The target was a bacterial B12-binding domain-containing protein.

Target sequence: MLIAKPGLDGHDKGAKVVVHALKEAGIEVLYTGLHKTIDEIVNTALEEDVDVIGLSVYSGAHLPLSKKLMEQLKENKLTDKLVLVGGNIPLGDVKVLKEYGVAEVFPVGAKLDEIIEFIKKRVGERNEKI

Starting antibody Fv, numbered sequentially along each chain: VH: QVQLQESGAEVMKPGASVKISCKATGYTFKFYHLEWVKQRPGHGLEWIGEIFPYLGTAYYNEKFKGKATFTADTSSNTAYMQLSSLTSEDSAVYYCARVFLGEIYWGQGTTLTVSS VL: DIELTQSPATLSVTPGDSVSLSCRASQSVEKVVHWYQQKSHESPRLLIKYASESASGIPSRFSGSGSGTDFTLSINSVETEDFGMYFCQQIYSEPSTFGGGTKLEIK

Computed backbone of the complex, before any changes:
Amino acid sequence: MLIAKPGLDGHDKGAKVVVHALKEAGIEVLYTGLHKTIDEIVNTALEEDVDVIGLSVYSGAHLPLSKKLMEQLKENKLTDKLVLVGGNIPLGDVKVLKEYGVAEVFPVGAKLDEIIEFIKKRVGERNEKI
Amino acid sequence: QVQLQESGAEVMKPGASVKISCKATGYTFKFYHLEWVKQRPGHGLEWIGEIFPYLGTAYYNEKFKGKATFTADTSSNTAYMQLSSLTSEDSAVYYCARVFLGEIYWGQGTTLTVSS
Amino acid sequence: DIELTQSPATLSVTPGDSVSLSCRASQSVEKVVHWYQQKSHESPRLLIKYASESASGIPSRFSGSGSGTDFTLSINSVETEDFGMYFCQQIYSEPSTFGGGTKLEIK
Repeated sequence: MLIAKPGLDGHDKGAKVVVHALKEAGIEVLYTGLHKTIDEIVNTALEEDVDVIGLSVYSGAHLPLSKKLMEQLKENKLTDKLVLVGGNIPLGDVKVLKEYGVAEVFPVGAKLDEIIEFIKKRVGERNEKI
Repeated sequence: QVQLQESGAEVMKPGASVKISCKATGYTFKFYHLEWVKQRPGHGLEWIGEIFPYLGTAYYNEKFKGKATFTADTSSNTAYMQLSSLTSEDSAVYYCARVFLGEIYWGQGTTLTVSS
Repeated sequence: DIELTQSPATLSVTPGDSVSLSCRASQSVEKVVHWYQQKSHESPRLLIKYASESASGIPSRFSGSGSGTDFTLSINSVETEDFGMYFCQQIYSEPSTFGGGTKLEIK
């Protein structure tokens, strides 16, 4: 799983908590750190052959960043990647993100167990195919 | 290209149940929400709910809880809506739909007629 | 549930006229409103998304405006192919709801 903080978003505490919890649950996590462009996130996802991309956005730029991500994934024929968005997400933007193609949204206050369970379902399906 | 192919028209008696299918091609079915919409003549469009096929998680309009049940088969890329305890009020055209980048892709519609 | 009230119910015009269709929400839905056209015996067609964004392949004579509770679909110089039903939809709050529709018909 790739966790990224795109754009000029300097808020990384929530992302680091999620990264730590996922690693403790036995999920392989790549954390890109701060200030990544969407192009950089897509290139990392391709190079590392990740199945899941998580964006952590607290700056309020979640709509344009997520739209750009989904456009880039379409252009690179990577729409088989599961995309998650978390952070400071207003209620009215949750459905908009899903309409862009985001699989699930975790606003501030989302329980870590819910995030972990969602991602573990993806890992379980991958193992069943083996 | 994205295509949603619904099952054919149905004629049913009151009190019966029916299962409408929606087969998806042209995209990764399991990773995108699929919606169901009802249209009766003179009553416009009603959102029934949606399913996320990967988890089988369904979200229903309260008006349709107990009436509609969504399932999905990710191995056949097919979503299903079951309608129970049919009445004449269930006579309608039923659409499945998928949204991506704010664009919507509709099935062709399934006409359900409930008559005695 | 958020109610959407469309007006007028029917609008009779001559090709070449410019028209505006109204959609009013019972509470704020910000800009999270879509507009659809539906011709007889067809699936709905998305015209305007998120109040003012044109959907893919939609002629420029269609435009949308509004925020909060009041939304407008405008058609500059109506063409004969534009006659049919028009619906607004809010996706701000579950359940998503549709307006009752406006029939655009030839005068």

All structures and binding outcomes described here were computed rather than measured.

The first step, heavy-chain p.Leu55Phe/light-chain p.Tyr92Trp, tightened the predicted grip on the target. In CDR-H2, Leu55 had rested against target Phe118 and Lys121, whereas phenylalanine met Phe118 and Arg122, plausibly good partners for an aromatic ring. Light-chain residue 92 touched target Gly92 either way, and light-chain Glu30 no longer lay near the like charge of target Asp93. Neither change was isolated, and both entered the working design.

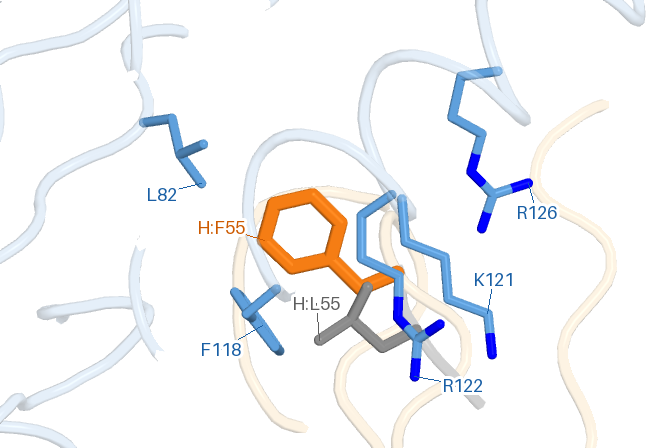
Heavy-chain p.Leu55Phe, with the old side chain gray, the new one orange, and target residues including Phe118, Lys121 and Arg122 blue. These views use one predicted model apiece and draw its polar contacts as dashes; a bond that most other predictions lack is treated as absent in the text.

With heavy-chain p.Phe31Leu/p.Glu50Arg, modelled engagement waned sharply, and no reliable pose emerged. Phe31 had covered target Asp80, Lys81 and Leu82, while Glu50 had formed salt bridges with target Lys95 and Lys98. Arginine probably turned that attraction into repulsion, though the lost ring may also have mattered.

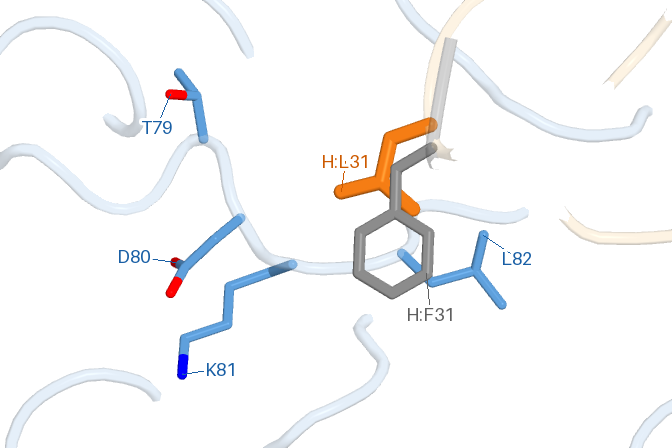
Heavy-chain p.Phe31Leu, overlaid on the earlier pose beside target Asp80, Lys81 and Leu82.

The model suggested that heavy-chain p.Tyr32Leu/light-chain p.Trp92Tyr/p.Glu94Leu left affinity higher than before. Heavy-chain residue 32 gave up a hydrogen bond to the target Thr79 backbone and now only grazed Gly101. Meanwhile, heavy-chain Thr28 gained a hydrogen bond to Thr79 and heavy-chain Phe100 reached target Tyr100, so the loops may have settled more favorably. The restored light-chain Tyr92 still met target Gly92, and light-chain residue 94 made no lasting contact in either form. All three changes were kept, although light-chain Glu30 again approached target Asp93.

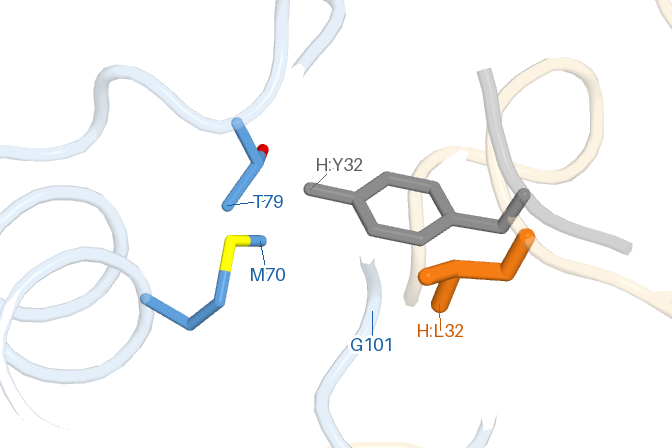
Heavy-chain p.Tyr32Leu with target Met70, Thr79 and Gly101.

In our computational screen, heavy-chain p.Leu32Phe/p.Gly102Asp was predicted to weaken binding greatly. The complex could not be placed with confidence. Leu32 had only brushed target Gly101, but Gly102 in CDR-H3 had shared a backbone hydrogen bond with target Glu99, where aspartate could introduce both crowding and repulsion.

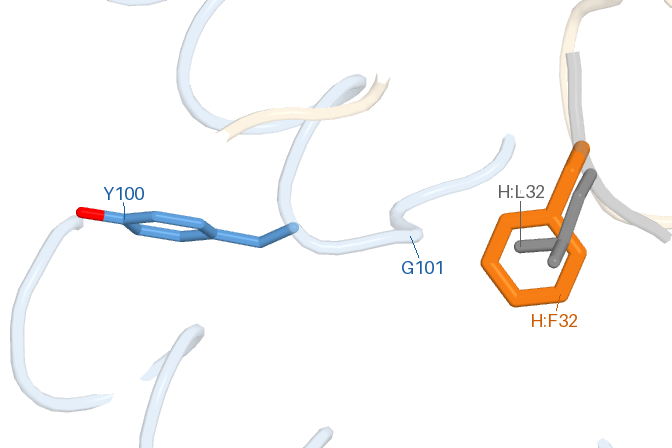
Heavy-chain p.Leu32Phe, superimposed on the earlier pose near target Tyr100 and Gly101.

The predicted grip of the heavy-chain p.Phe52Tyr/light-chain p.Glu30Leu variant loosened markedly. Phe52 had nestled against target Leu82 and Ala103, whereas tyrosine merely skimmed Lys98, perhaps because its hydroxyl suited that nonpolar patch poorly. Heavy-chain His33 and Glu50 both lost Lys98. Light-chain Leu30 removed the like charge near target Asp93, but any benefit was outweighed.

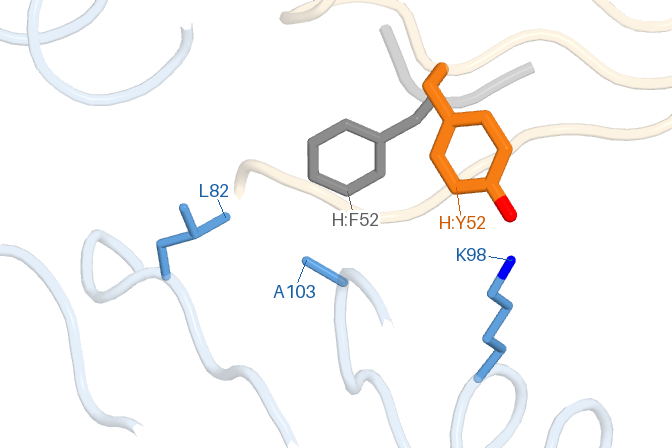
Heavy-chain p.Phe52Tyr with target Leu82, Lys98 and Ala103.

Computed engagement by the heavy-chain p.Tyr54Leu/p.Leu101Phe variant fell steeply, leaving no trustworthy pose. Tyr54 had lain against target Leu82 and Arg126. Leu101 had touched target Met70 and Glu71 while bonding through its backbone to target Glu99 and Tyr100, an arrangement that a bulkier ring might have disturbed.

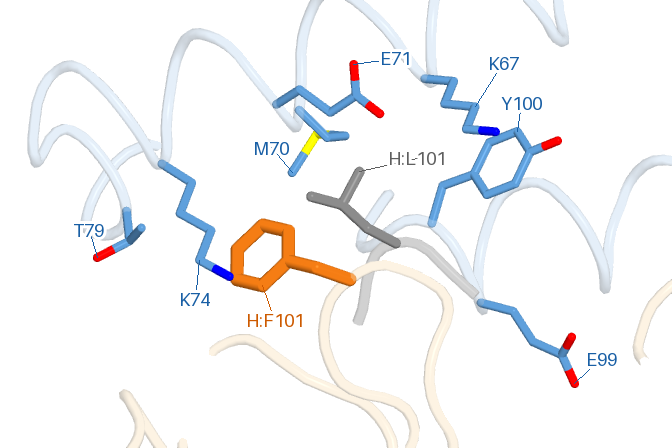
Heavy-chain p.Leu101Phe with target Met70, Glu71, Glu99 and Tyr100.

The model put affinity far lower after heavy-chain p.Tyr54His/p.Phe55Ile/p.Val99Met and found no convincing pose. The two CDR-H2 rings had together covered target Leu82, Phe118, Arg122 and Arg126, and Val99 had abutted target Glu99. Either reduced aromatic surface or crowding by methionine could have been responsible.

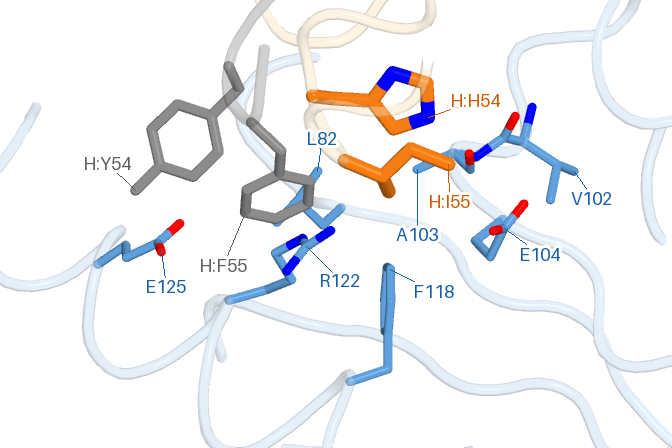
Heavy-chain p.Tyr54His/p.Phe55Ile, overlaid on the earlier pose near target Leu82, Phe118 and Arg122.

Heavy-chain p.Phe31Ser/p.Leu101Gln was predicted to weaken binding severely. Phe31 had leaned on target Asp80 and Leu82, and Leu101 on the target helix bearing Met70 and Glu71. Polar replacements presumably sacrificed hydrophobic packing, although no dependable structure was available to show it.

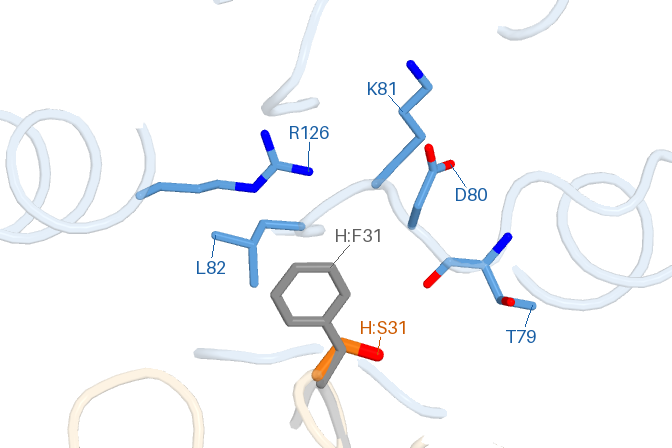
Heavy-chain p.Phe31Ser, placed on the earlier pose beside target Asp80 and Leu82.

With heavy-chain p.Phe52Pro/light-chain p.Tyr92Leu, the modelled grip slackened greatly. Proline kept none of the ring's contacts with target Leu82 and Ala103, and light-chain residue 92 shifted from target Gly92 to Leu91. Heavy-chain Glu35 also lost its salt bridge to target Lys95, suggesting a disturbance beyond the changed sites.

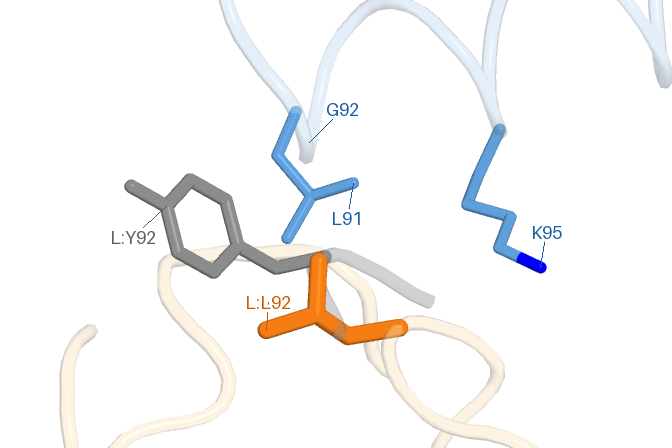
Light-chain p.Tyr92Leu with target Leu91, Gly92 and Lys95.

Predicted engagement by the heavy-chain p.Glu35Ser/p.Gly102Tyr variant waned drastically, and its placement became uncertain. Serine removed a like charge near target Glu99, but that charge had also paired with target Lys95. Tyrosine probably lacked room where glycine had bonded to the Glu99 backbone.

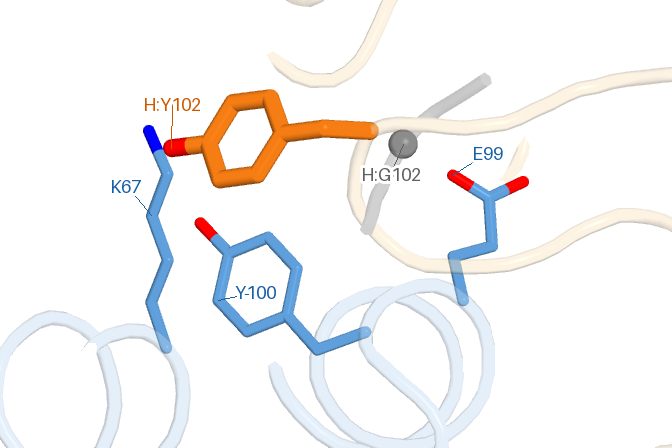
Heavy-chain p.Gly102Tyr, overlaid on the earlier pose near target Lys67, Glu99 and Tyr100.

The model suggested that heavy-chain p.Phe31His/p.Phe52Val/p.Gly102Tyr left affinity much lower, with no credible pose. This step replaced two phenylalanines that had flanked target Leu82 and again added bulk beside target Glu99. Lost packing and crowding were both plausible, but could not be separated.

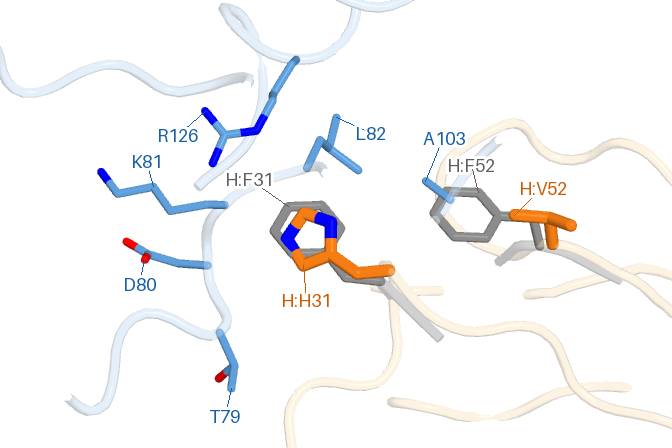
Heavy-chain p.Phe31His/p.Phe52Val, superimposed on the earlier pose beside target Asp80, Leu82 and Ala103.

In the screen, heavy-chain p.Val99Tyr/light-chain p.His34Phe was predicted to weaken binding. Tyrosine kept valine's contact with target Glu99, but phenylalanine could not supply histidine's hydrogen bond to that residue. Backbone bonds from heavy-chain Leu101 to target Tyr100 and from heavy-chain Gly102 to Glu99 also disappeared, so a thinner polar network was the likely cost.

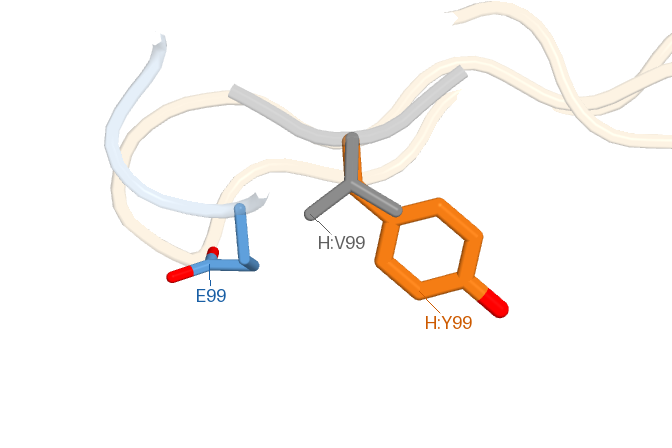
Heavy-chain p.Val99Tyr with target Glu99.

The computed grip of the heavy-chain p.Tyr54Glu/light-chain p.Tyr50His variant neither tightened nor loosened appreciably. Histidine retained target Val96 and the hydrogen bond to Glu99, but lost Tyr100. Heavy-chain residue 54 left target Leu82 and Arg126 and sat near the like charge of Glu125. New packing by heavy-chain Tyr27 on target Lys74 and Thr79, and by heavy-chain Phe29 on target Met70, may have compensated. Neither change was kept.

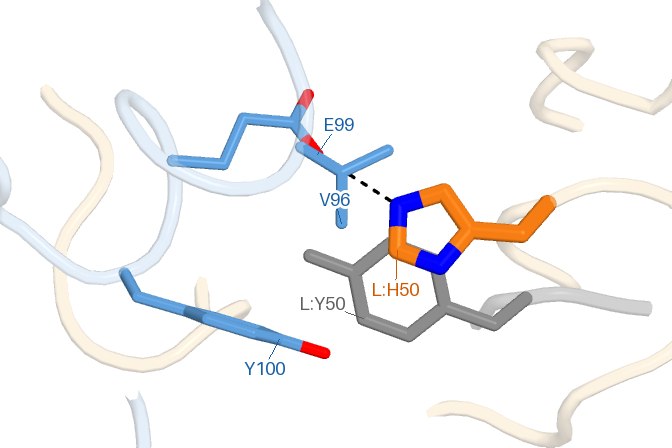
Light-chain p.Tyr50His with target Val96, Glu99 and Tyr100.

Modelled engagement by the heavy-chain p.Thr28Gln/p.Thr57Ser variant intensified. Glutamine traded threonine's hydrogen bond to target Thr79 for packing against it, while residue 57 remained at the fringe of target Arg122. Heavy-chain Leu32 settled onto target Gly101 and heavy-chain Phe100 reached Thr79, so closer packing may have explained the gain. Both changes were carried forward.

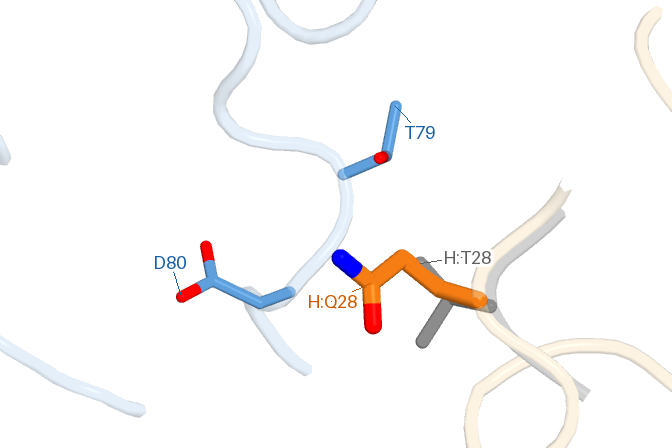
Heavy-chain p.Thr28Gln with target Thr79 and Asp80.

According to the model, heavy-chain p.Phe100Leu/p.Leu101Tyr left affinity far below that of the working design, without a reliable pose. Phe100 had spanned target Met70, Lys74, Thr79, Tyr100 and Gly101. Leucine probably covered less of that surface, while tyrosine at 101 may have strained the adjacent backbone hydrogen bonds.

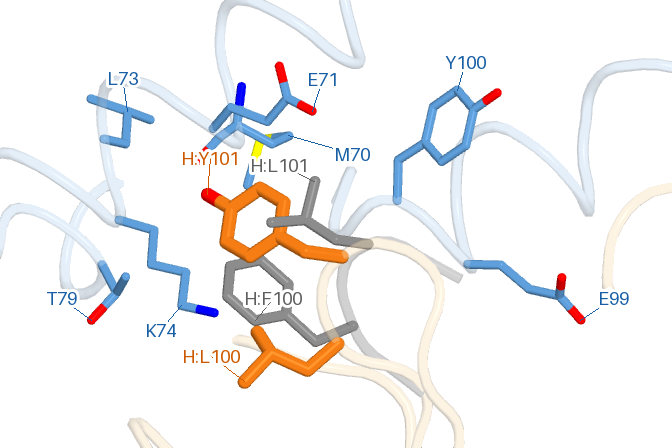
Heavy-chain p.Phe100Leu/p.Leu101Tyr, overlaid on the earlier pose near target Met70, Glu71, Lys74 and Tyr100.

Heavy-chain p.Phe52Ile/p.Phe100Ile was predicted to weaken binding sharply, and the pose was unresolved. Phe52 had met target Leu82 and Ala103, and Phe100 the patch around target Met70. Since isoleucine is also hydrophobic, ring shape or size probably mattered at one or both sites.

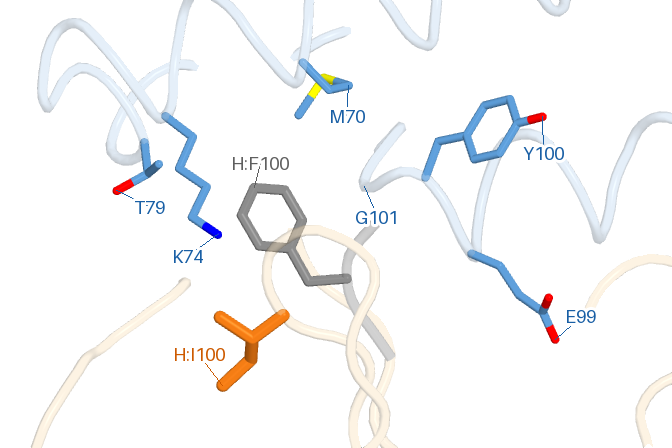
Heavy-chain p.Phe100Ile, placed on the earlier pose beside target Met70, Lys74, Thr79 and Tyr100.

The best design came from the fourteenth step and was predicted to bind far better than the starting antibody. It carried heavy-chain p.Thr28Gln/p.Tyr32Leu/p.Leu55Phe/p.Thr57Ser and light-chain p.Glu94Leu.

Final sequence: VH: QVQLQESGAEVMKPGASVKISCKATGYQFKFLHLEWVKQRPGHGLEWIGEIFPYFGSAYYNEKFKGKATFTADTSSNTAYMQLSSLTSEDSAVYYCARVFLGEIYWGQGTTLTVSS VL: DIELTQSPATLSVTPGDSVSLSCRASQSVEKVVHWYQQKSHESPRLLIKYASESASGIPSRFSGSGSGTDFTLSINSVETEDFGMYFCQQIYSLPSTFGGGTKLEIK

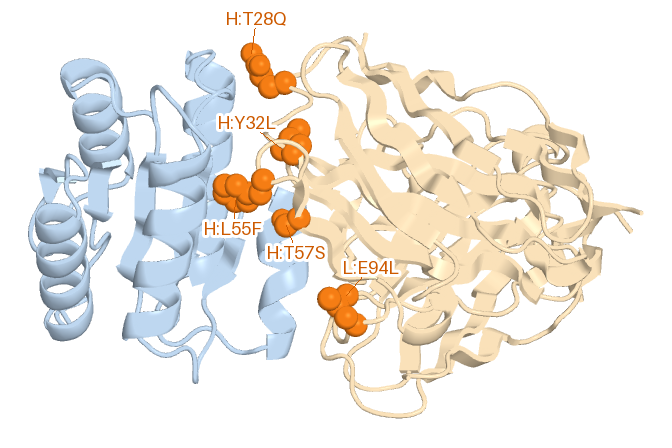
The whole final complex, with the target pale blue, the binder pale orange and side chains differing from the start as orange spheres.

Overall, the predictions favored phenylalanines at heavy-chain 31, 52 and 55 around target Leu82, and at heavy-chain 100 against target Met70 and Lys74. They favored acidic heavy-chain residues 35 and 50 opposite the target's Lys95 and Lys98 pair. Around target Glu99, they favored compact heavy-chain Val99, backbone bonds from heavy-chain Leu101 and Gly102, and hydrogen-bonding side chains at light-chain 34 and 50, with light-chain Val32 and Ile91 covering nearby target Val96.

Predicted gains came from steps that left the central contacts intact and adjusted their surroundings, including leucine at heavy-chain 32 and glutamine at heavy-chain 28. Because changes always came in groups, each single-position preference remained an inference. With that caution, the predictions favored avoiding replacement of the phenylalanines at heavy-chain 31, 52 and 100, added bulk at heavy-chain 99, 101 or 102, positive charge facing the target lysines, and loss of hydrogen bonds to target Glu99.